Biochemist: Which surface of the target does this nanobody cover? The target is a DUF1806 domain-containing protein, and I have both sequences.

Target: MMKEVNTNELQELINSFANKDVFIHLETTNGSYATHYNEGFFNAGAFIRNVQIRYELGKVVGDAPHRVGLKMPHGWVYAQGITHFELDDQGRLLMAGLDNTGKLAVALEISETPFAY

Starting nanobody: EVQLVESGGGLVQPGGSLTLSCAASGFTFSDFNMAWYRQAPGKKRELVAYIFDRGATIYMKSVKGRFTISRDNAKNSVYLQMNSLRAEDTAVYYCAARLLRLNLEYWGQGTLVTVSS

Predicted starting complex, target first:
Amino acid sequence: MMKEVNTNELQELINSFANKDVFIHLETTNGSYATHYNEGFFNAGAFIRNVQIRYELGKVVGDAPHRVGLKMPHGWVYAQGITHFELDDQGRLLMAGLDNTGKLAVALEISETPFAY
Amino acid sequence: EVQLVESGGGLVQPGGSLTLSCAASGFTFSDFNMAWYRQAPGKKRELVAYIFDRGATIYMKSVKGRFTISRDNAKNSVYLQMNSLRAEDTAVYYCAARLLRLNLEYWGQGTLVTVSS
């Protein structure tokens, strides 16, 4: 069961994956806000699954909803809007963001093994 | 054609239990995150429980420990077990399906739950 972010606990989990080869799942959309506030807004989204990275430093920043940043030598992975997390029984770090209507808006997941399709 | 069909709503006394079911068709059920929402008269629709395609769950605070969301991918179905029901749980309950990367969202027609003496 996922729980609301505890900054210290999530920071420790993110640190535990630093300097390792990990697989990333990152998925997001602007669609819930676009539909709610302006029917003329188009939906946009981004999806990454099973891209392998090695980050040197990860940070959990701000108050709920939180930002998670993973720093690599030549780039960053960022996810804003994180509200919930879980370390599952396979040792995978699952992070998700629900918007103010309870709708899923972002997912960021980190695993030492590939995610299933 | 996409369909989400809720069932199991009805009249129940405070402290009672009820199981809602949602049968899905017209899409690849195992790819979607599933949720139950509810809307009481005069109030905004609110998330009750969320279940991810990989099984992680989120509950609103007022139902945590009383309600359980589950899914059966073989039957293309999602369930909400509601225990220790209270008057404030009275609402129309909606099943919803969400695929974040394509910003897809499907809704059922709702099933009425009334908790009254």

Structural biologist: It covers a face of beta strands, the adjoining loops and the N-terminus. All structures and binding outcomes in this ranked series are computed predictions, not measurements. Numbering runs sequentially along each chain, and each variant is compared with the working design, the best so far.

Biochemist: Would F52L with R98G strengthen the binder's grip?

Structural biologist: No, predicted binding stays roughly where it was, so the start remains the working design. In CDR2, Phe52 rests against target Met2, Ala96 and Leu104, whereas leucine only grazes target Leu94. In CDR3, glycine loses Arg98's hydrogen bond to the target's Leu104 backbone, but also removes a positive charge near target Lys103. The pose changes too, making the effects hard to separate.

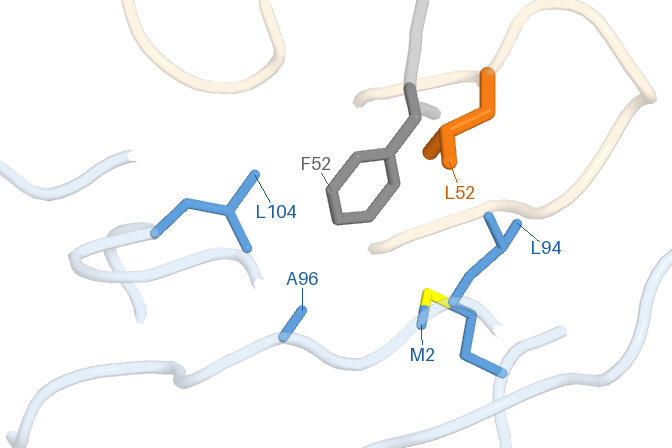
F52L is shown with the old side chain gray, the new one orange, and target Met2, Leu94, Ala96 and Leu104 blue. Each close-up shows one of several predicted models, with close polar atoms joined by dashes; the text follows the consensus of the predictions, so the two can differ.

Biochemist: Is L100Y affinity-enhancing, affinity-reducing or affinity-neutral?

Structural biologist: Strongly affinity-reducing, by prediction. Leu100 in CDR3 nestles between two target stretches, Glu27 to Thr29 and Leu104 to Val106. The variant has no reliable pose, but I suspect tyrosine is too bulky for that space.

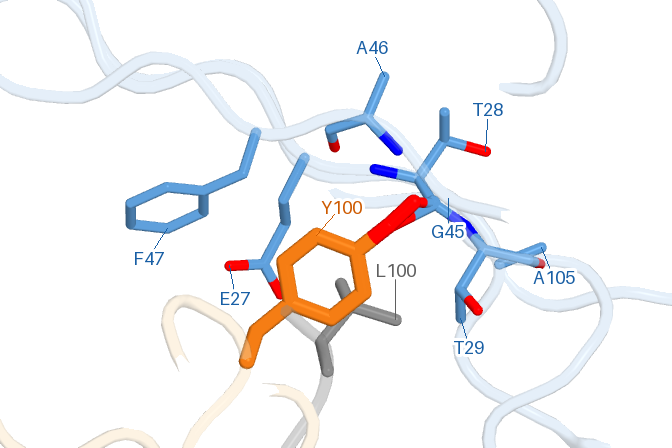
L100Y is shown with target Glu27, Thr28, Thr29, Phe47 and Ala105.

Biochemist: True or false: the I58W variant binds less tightly than the working design.

Structural biologist: True, as modelled. Ile58 in CDR2 lies against target Met2, His84 and Leu98. That largely nonpolar patch may suit a compact branched side chain better than a broad indole, though tryptophan's placement is uncertain.

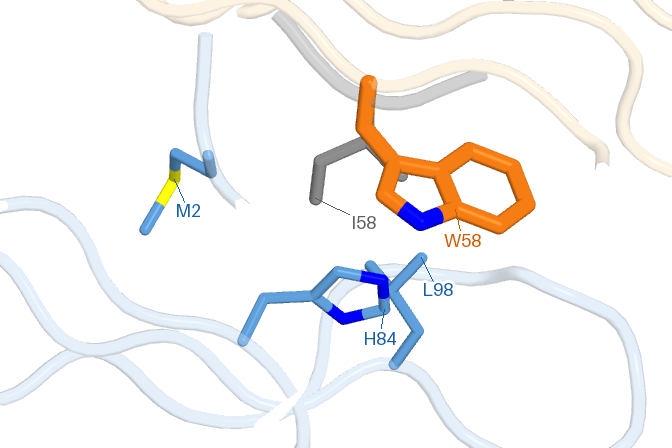
I58W is laid onto the earlier pose beside target Met2, His84 and Leu98.

Biochemist: Would L100A tighten the grip?

Structural biologist: No, it is predicted to weaken it. The new contacts are unclear, but alanine's methyl group probably cannot fill the space leucine occupies beside target Leu104 and Val106. Shrinking this side chain appears costly, as does enlarging it.

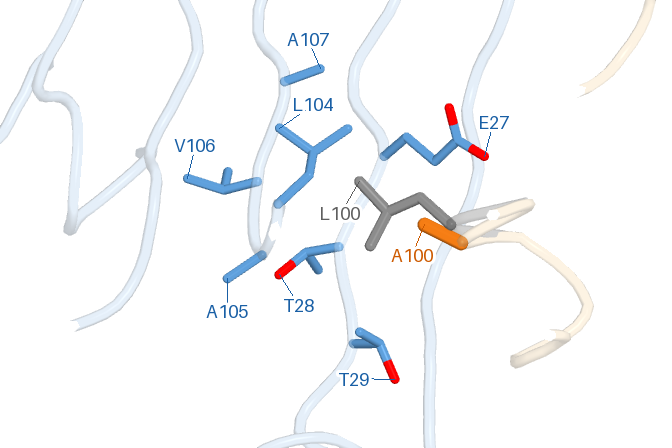
L100A is overlaid on the earlier pose with target Glu27 to Thr29 and Leu104 to Ala107.

Biochemist: How would you categorise R101W?

Structural biologist: Affinity-reducing, in the prediction. Arg101 in CDR3 touches target Glu27 and Phe47, and its backbone hydrogen-bonds to that glutamate. Tryptophan removes a like charge near target Arg49, yet yields no dependable pose. Its rigid double ring may fit poorly where flexible arginine lies.

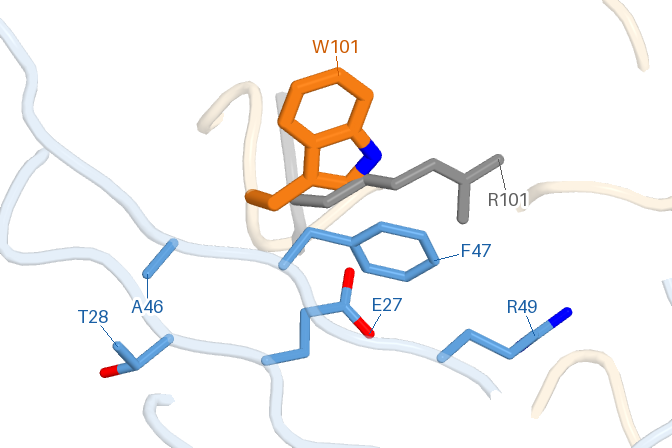
R101W appears with target Glu27, Phe47 and Arg49.

Biochemist: True or false: A56R with I58N loosens binding.

Structural biologist: True, and the predicted loss is large. Both original CDR2 residues touch target Met2, with Ile58 also reaching target His84 and Leu98. Charged and polar replacements plausibly suit that patch badly, but the pose is unresolved and neither mutation is isolated.

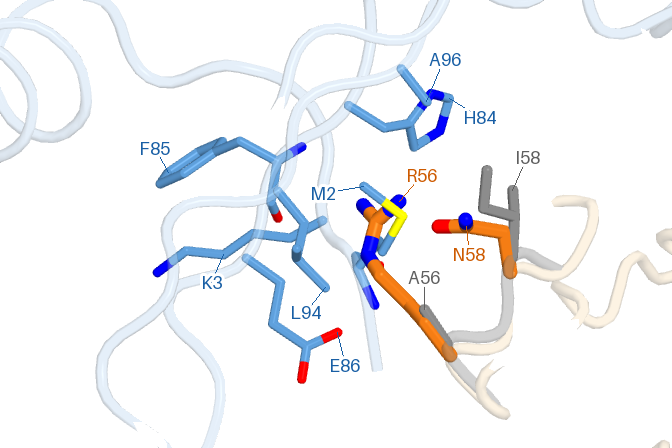
A56R and I58N are laid onto the earlier pose near target Met2, His84 and Glu86.

Biochemist: Would R54T with N103R strengthen the hold?

Structural biologist: No, the computed hold is far weaker. Arg54 in CDR2 forms a salt bridge with target Glu109, while Asn103 in CDR3 touches target Gly31 and hydrogen-bonds to target Asn43. Threonine cannot form that bridge, and arginine may be too long to replace asparagine. Without a trustworthy pose, I cannot divide the blame.

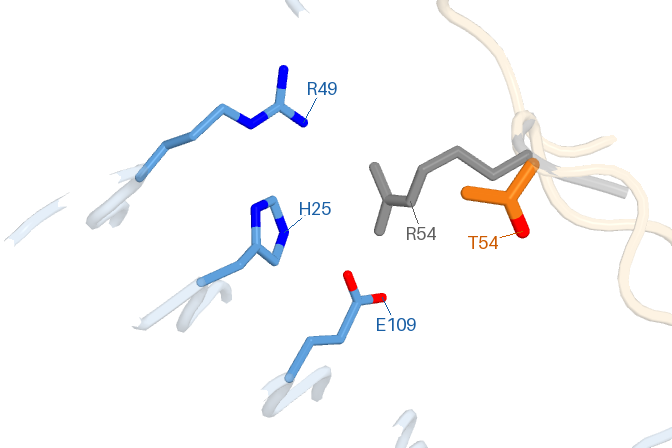
R54T is superimposed on the earlier pose with target His25, Arg49 and Glu109.

Biochemist: Which category fits I58H with R101Y?

Structural biologist: Sharply affinity-reducing, as computed. Histidine brings a polar ring to Ile58's place against target Met2 and Leu98, and tyrosine replaces the arginine beside target Glu27 and Phe47. The new arrangement is uncertain. I58W makes me suspect position 58, but either mutation could contribute.

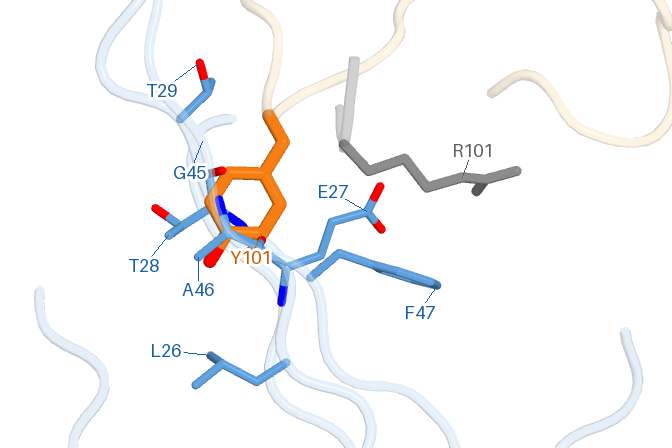
R101Y is laid onto the earlier pose near target Glu27, Thr28 and Phe47.

Biochemist: True or false: L100Q binds less tightly than the working design.

Structural biologist: True, it is expected to bind less tightly. Glutamine is near leucine in size but offers a polar amide to target Leu104, Ala105 and Val106. Its position is unsettled, yet the result suggests this site needs hydrophobic character as well as suitable volume.

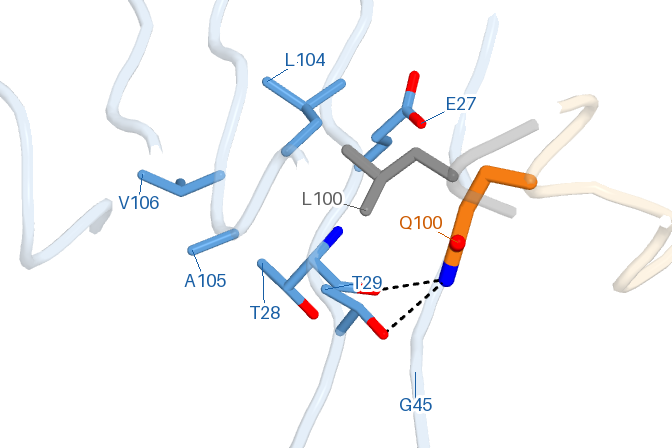
L100Q is drawn with target Glu27, Thr29, Leu104 and Val106.

Biochemist: Would L100A together with E105A improve the grip?

Structural biologist: No, the modelled grip weakens, and no clear pose emerges. Besides trimming Leu100, this removes the charge through which CDR3's Glu105 pairs with target Lys103. L100A already does worse alone, so this says little about the salt bridge.

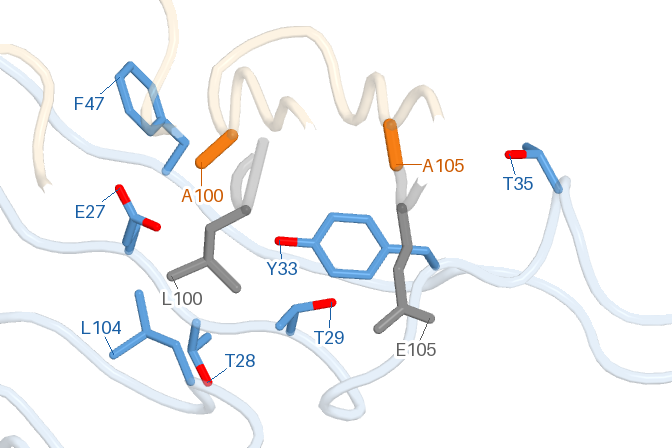
L100A and E105A appear with target Glu27, Thr29, Phe47 and Leu104.

Biochemist: Is E105D enhancing, reducing or neutral?

Structural biologist: Affinity-neutral, by prediction, so it is not carried forward. Aspartate keeps both the packing and the salt bridge with target Lys103. The flexible lysine can presumably accommodate an acid that is one carbon shorter.

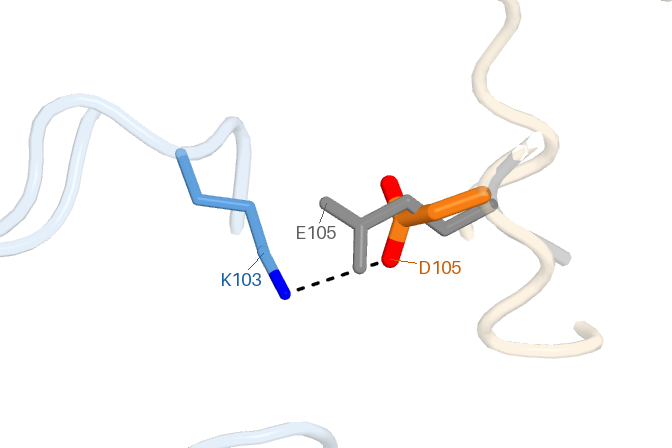
E105D is shown beside target Lys103.

Biochemist: True or false: R54W with E105Q weakens binding.

Structural biologist: True, in the model. Binder Arg54 pairs with target Glu109, and binder Glu105 with target Lys103. Neutral replacements can make neither salt bridge. That may explain the loss, although tryptophan's bulk could also matter and the variant cannot be placed reliably.

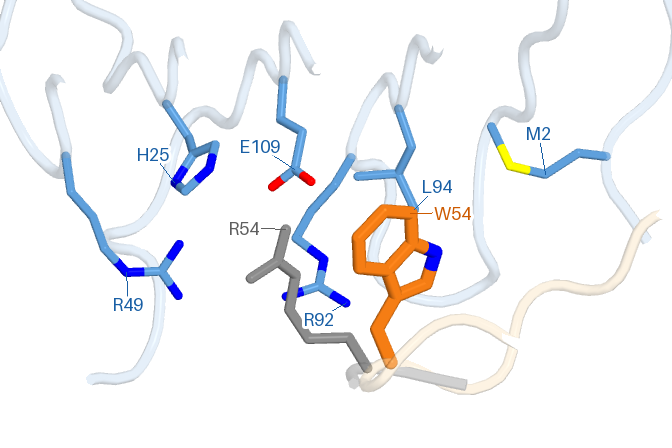
R54W is drawn with target His25, Arg49, Leu94 and Glu109.

Biochemist: Would F52Y strengthen binding?

Structural biologist: No, predicted binding is weaker. Tyrosine adds a hydroxyl to the ring that meets target Met2, Ala96 and Leu104. The geometry is doubtful, but that group may crowd these nonpolar neighbours or be buried without a hydrogen-bond partner.

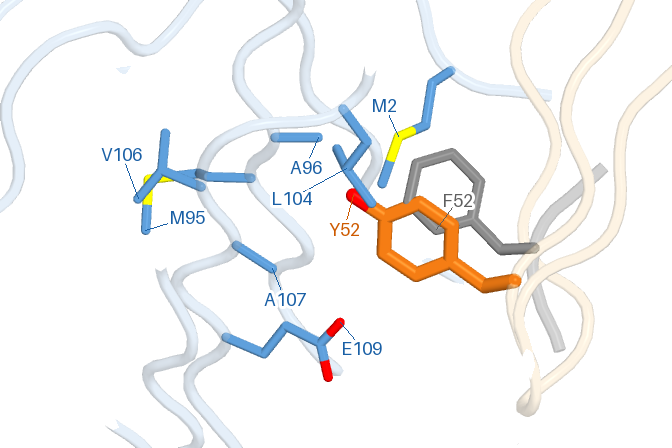
F52Y appears with target Met2, Ala96, Leu104 and Glu109.

Biochemist: How does I58Q classify?

Structural biologist: As heavily affinity-reducing in the prediction, with no convincing pose. Here a polar residue alone replaces the isoleucine against target Met2, His84 and Leu98. That supports the idea that this patch favors a compact hydrocarbon side chain.

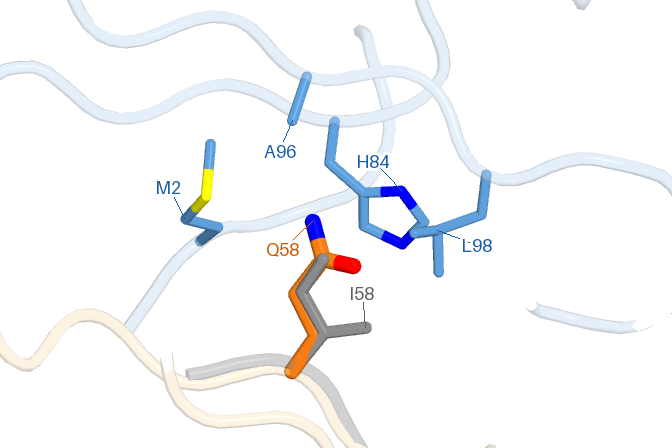
I58Q is overlaid on the earlier pose with target Met2, His84, Ala96 and Leu98.

Biochemist: True or false: R54H with R101Y binds less tightly.

Structural biologist: False; computed binding is roughly equal, and the working design stays. His54 hydrogen-bonds to target Glu109 in place of the salt bridge. Tyr101 keeps the backbone hydrogen bond to target Glu27 and the contact with target Phe47. Both remove positive charge near target Arg49, perhaps offsetting what is lost. Tyrosine's acceptability here also points toward I58H as the trouble in the earlier pair.

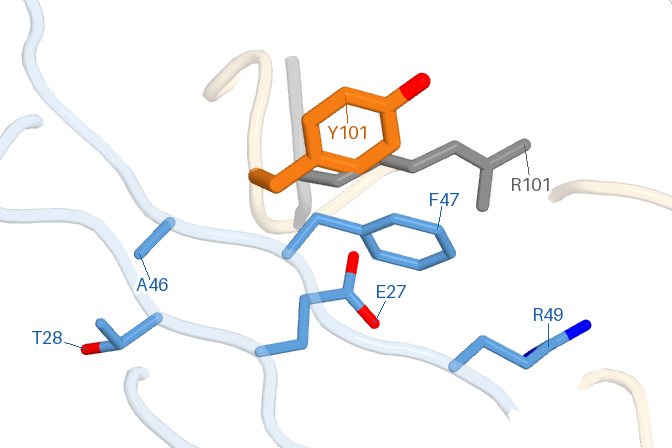
R101Y is shown with target Glu27, Phe47 and Arg49.

Biochemist: Would N103S give a firmer grip?

Structural biologist: No, the expected grip is weaker. Binder Asn103 touches target Gly31 and Asn43, hydrogen-bonding to the latter. Serine is also polar but may be too short to do the same, though its contacts cannot be assigned with confidence.

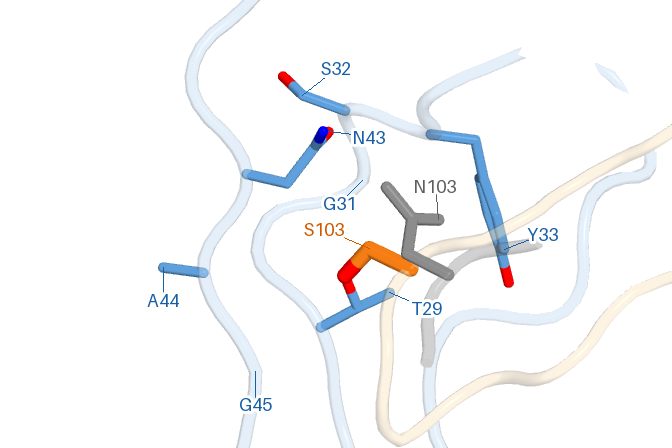
N103S is drawn with target Thr29, Gly31 and Asn43.

Biochemist: Where does Y59R fall: enhancing, reducing or neutral?

Structural biologist: Affinity-neutral, as modelled, so it is not kept. Tyr59 in CDR2 leans on target Met1, which arginine only brushes. Close packing on that terminal residue seems to matter little.

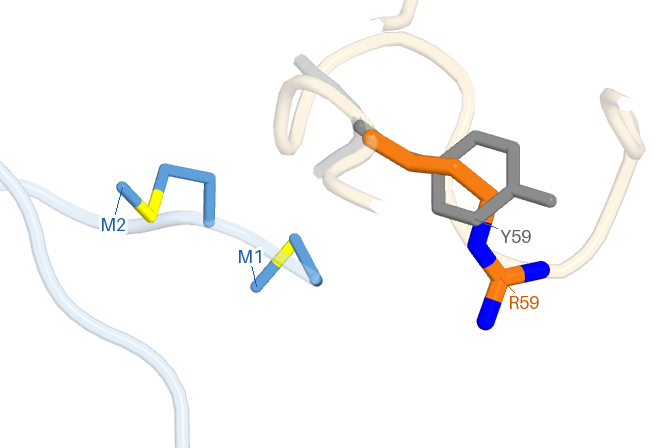
Y59R is shown near target Met1 and Met2, with the old binder laid onto the new pose.

Biochemist: True or false: F52L alone binds less tightly than the working design.

Structural biologist: False; it is predicted to bind more tightly and becomes the working design. Leucine keeps phenylalanine's contact with target Leu104 but drops those with Met2 and Ala96. The binder's framework Tyr37 also loses its hydrogen bond to the target's Gly102 backbone, so the contacts do not explain the gain. Since F52L with R98G only matches the start, removing Arg98 probably cancels the benefit.

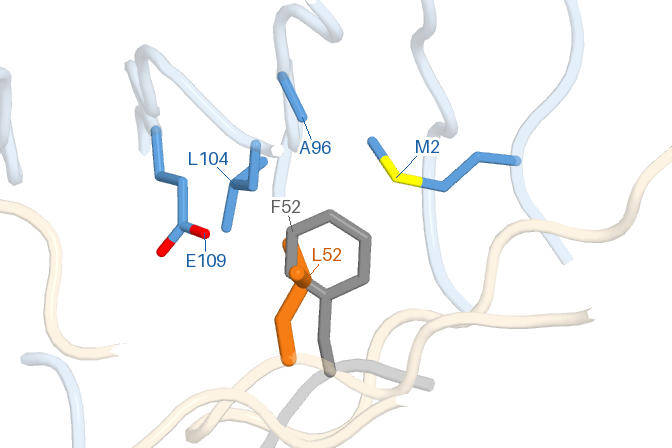
F52L appears with target Met2, Ala96, Leu104 and Glu109.

Biochemist: Would adding D53I and Y59V to that design strengthen its grip?

Structural biologist: Yes, predicted binding strengthens greatly, and both are kept. Asp53 in CDR2 sits near target Glu27, another acid, whereas isoleucine is uncharged and lightly touches target His25. Val59 preserves the contact with target Met1. Binder Arg54 stops packing against target His25, gaining contact with target Leu94 and a hydrogen bond to the target's Ala116 backbone, while binder Glu105 gains packing against target Lys103. Relief of charge repulsion is a plausible cause, but neither mutation is tested alone.

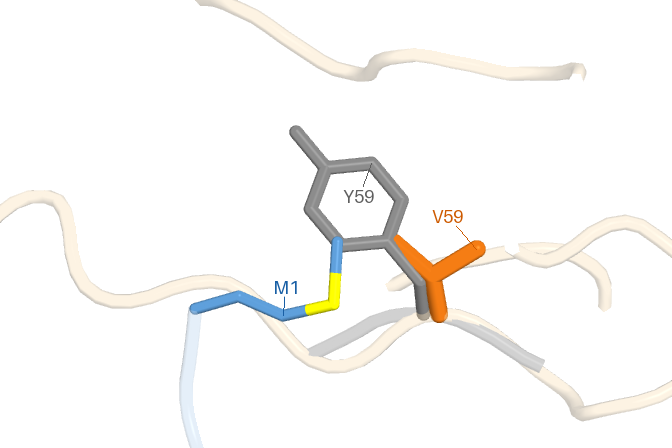
Y59V is shown beside target Met1.

Biochemist: Which design ranks best overall?

Structural biologist: The one carrying F52L, D53I and Y59V. It is predicted to bind far better than the start, with moderate confidence in its modelled interface.

Final nanobody: EVQLVESGGGLVQPGGSLTLSCAASGFTFSDFNMAWYRQAPGKKRELVAYILIRGATIVMKSVKGRFTISRDNAKNSVYLQMNSLRAEDTAVYYCAARLLRLNLEYWGQGTLVTVSS

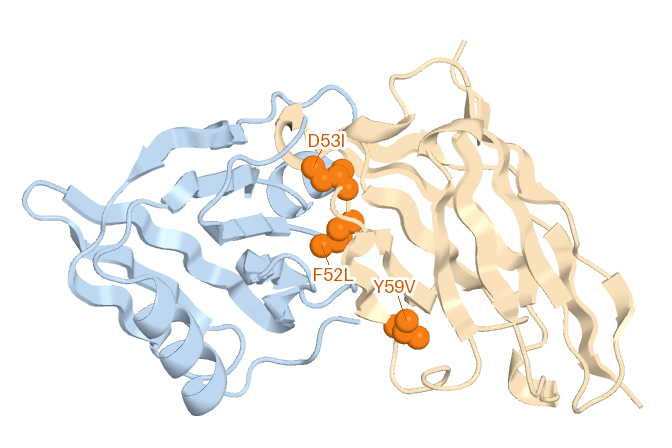
The whole final complex shows the target in pale blue and the binder in pale orange, with side chains that differ from the start as orange spheres.

Biochemist: So what does this target want from a binder?

Structural biologist: The predictions favor medium-sized aliphatic side chains at the core: Ile58 against target Met2, His84 and Leu98, Leu100 between target Glu27 and Leu104 to Val106, and Leu52 against target Leu104.

Around that core they favor matched polar partners: Asn103 for target Asn43, an acid at 105 for target Lys103, Arg98 for the target's Leu104 backbone, and a residue at 54 that can bond to target Glu109. Binder position 101 meets target Glu27 and Phe47 with arginine, or with tyrosine when paired with His54. Position 59 seems tolerant, and the best design combines valine there with an uncharged isoleucine at 53.

They argue against polar or aromatic replacements at binder positions 58 and 100, alanine at 100, tyrosine at 52, tryptophan at 101 and serine at 103, and, more tentatively, against an acid at 53 facing the target's Glu27.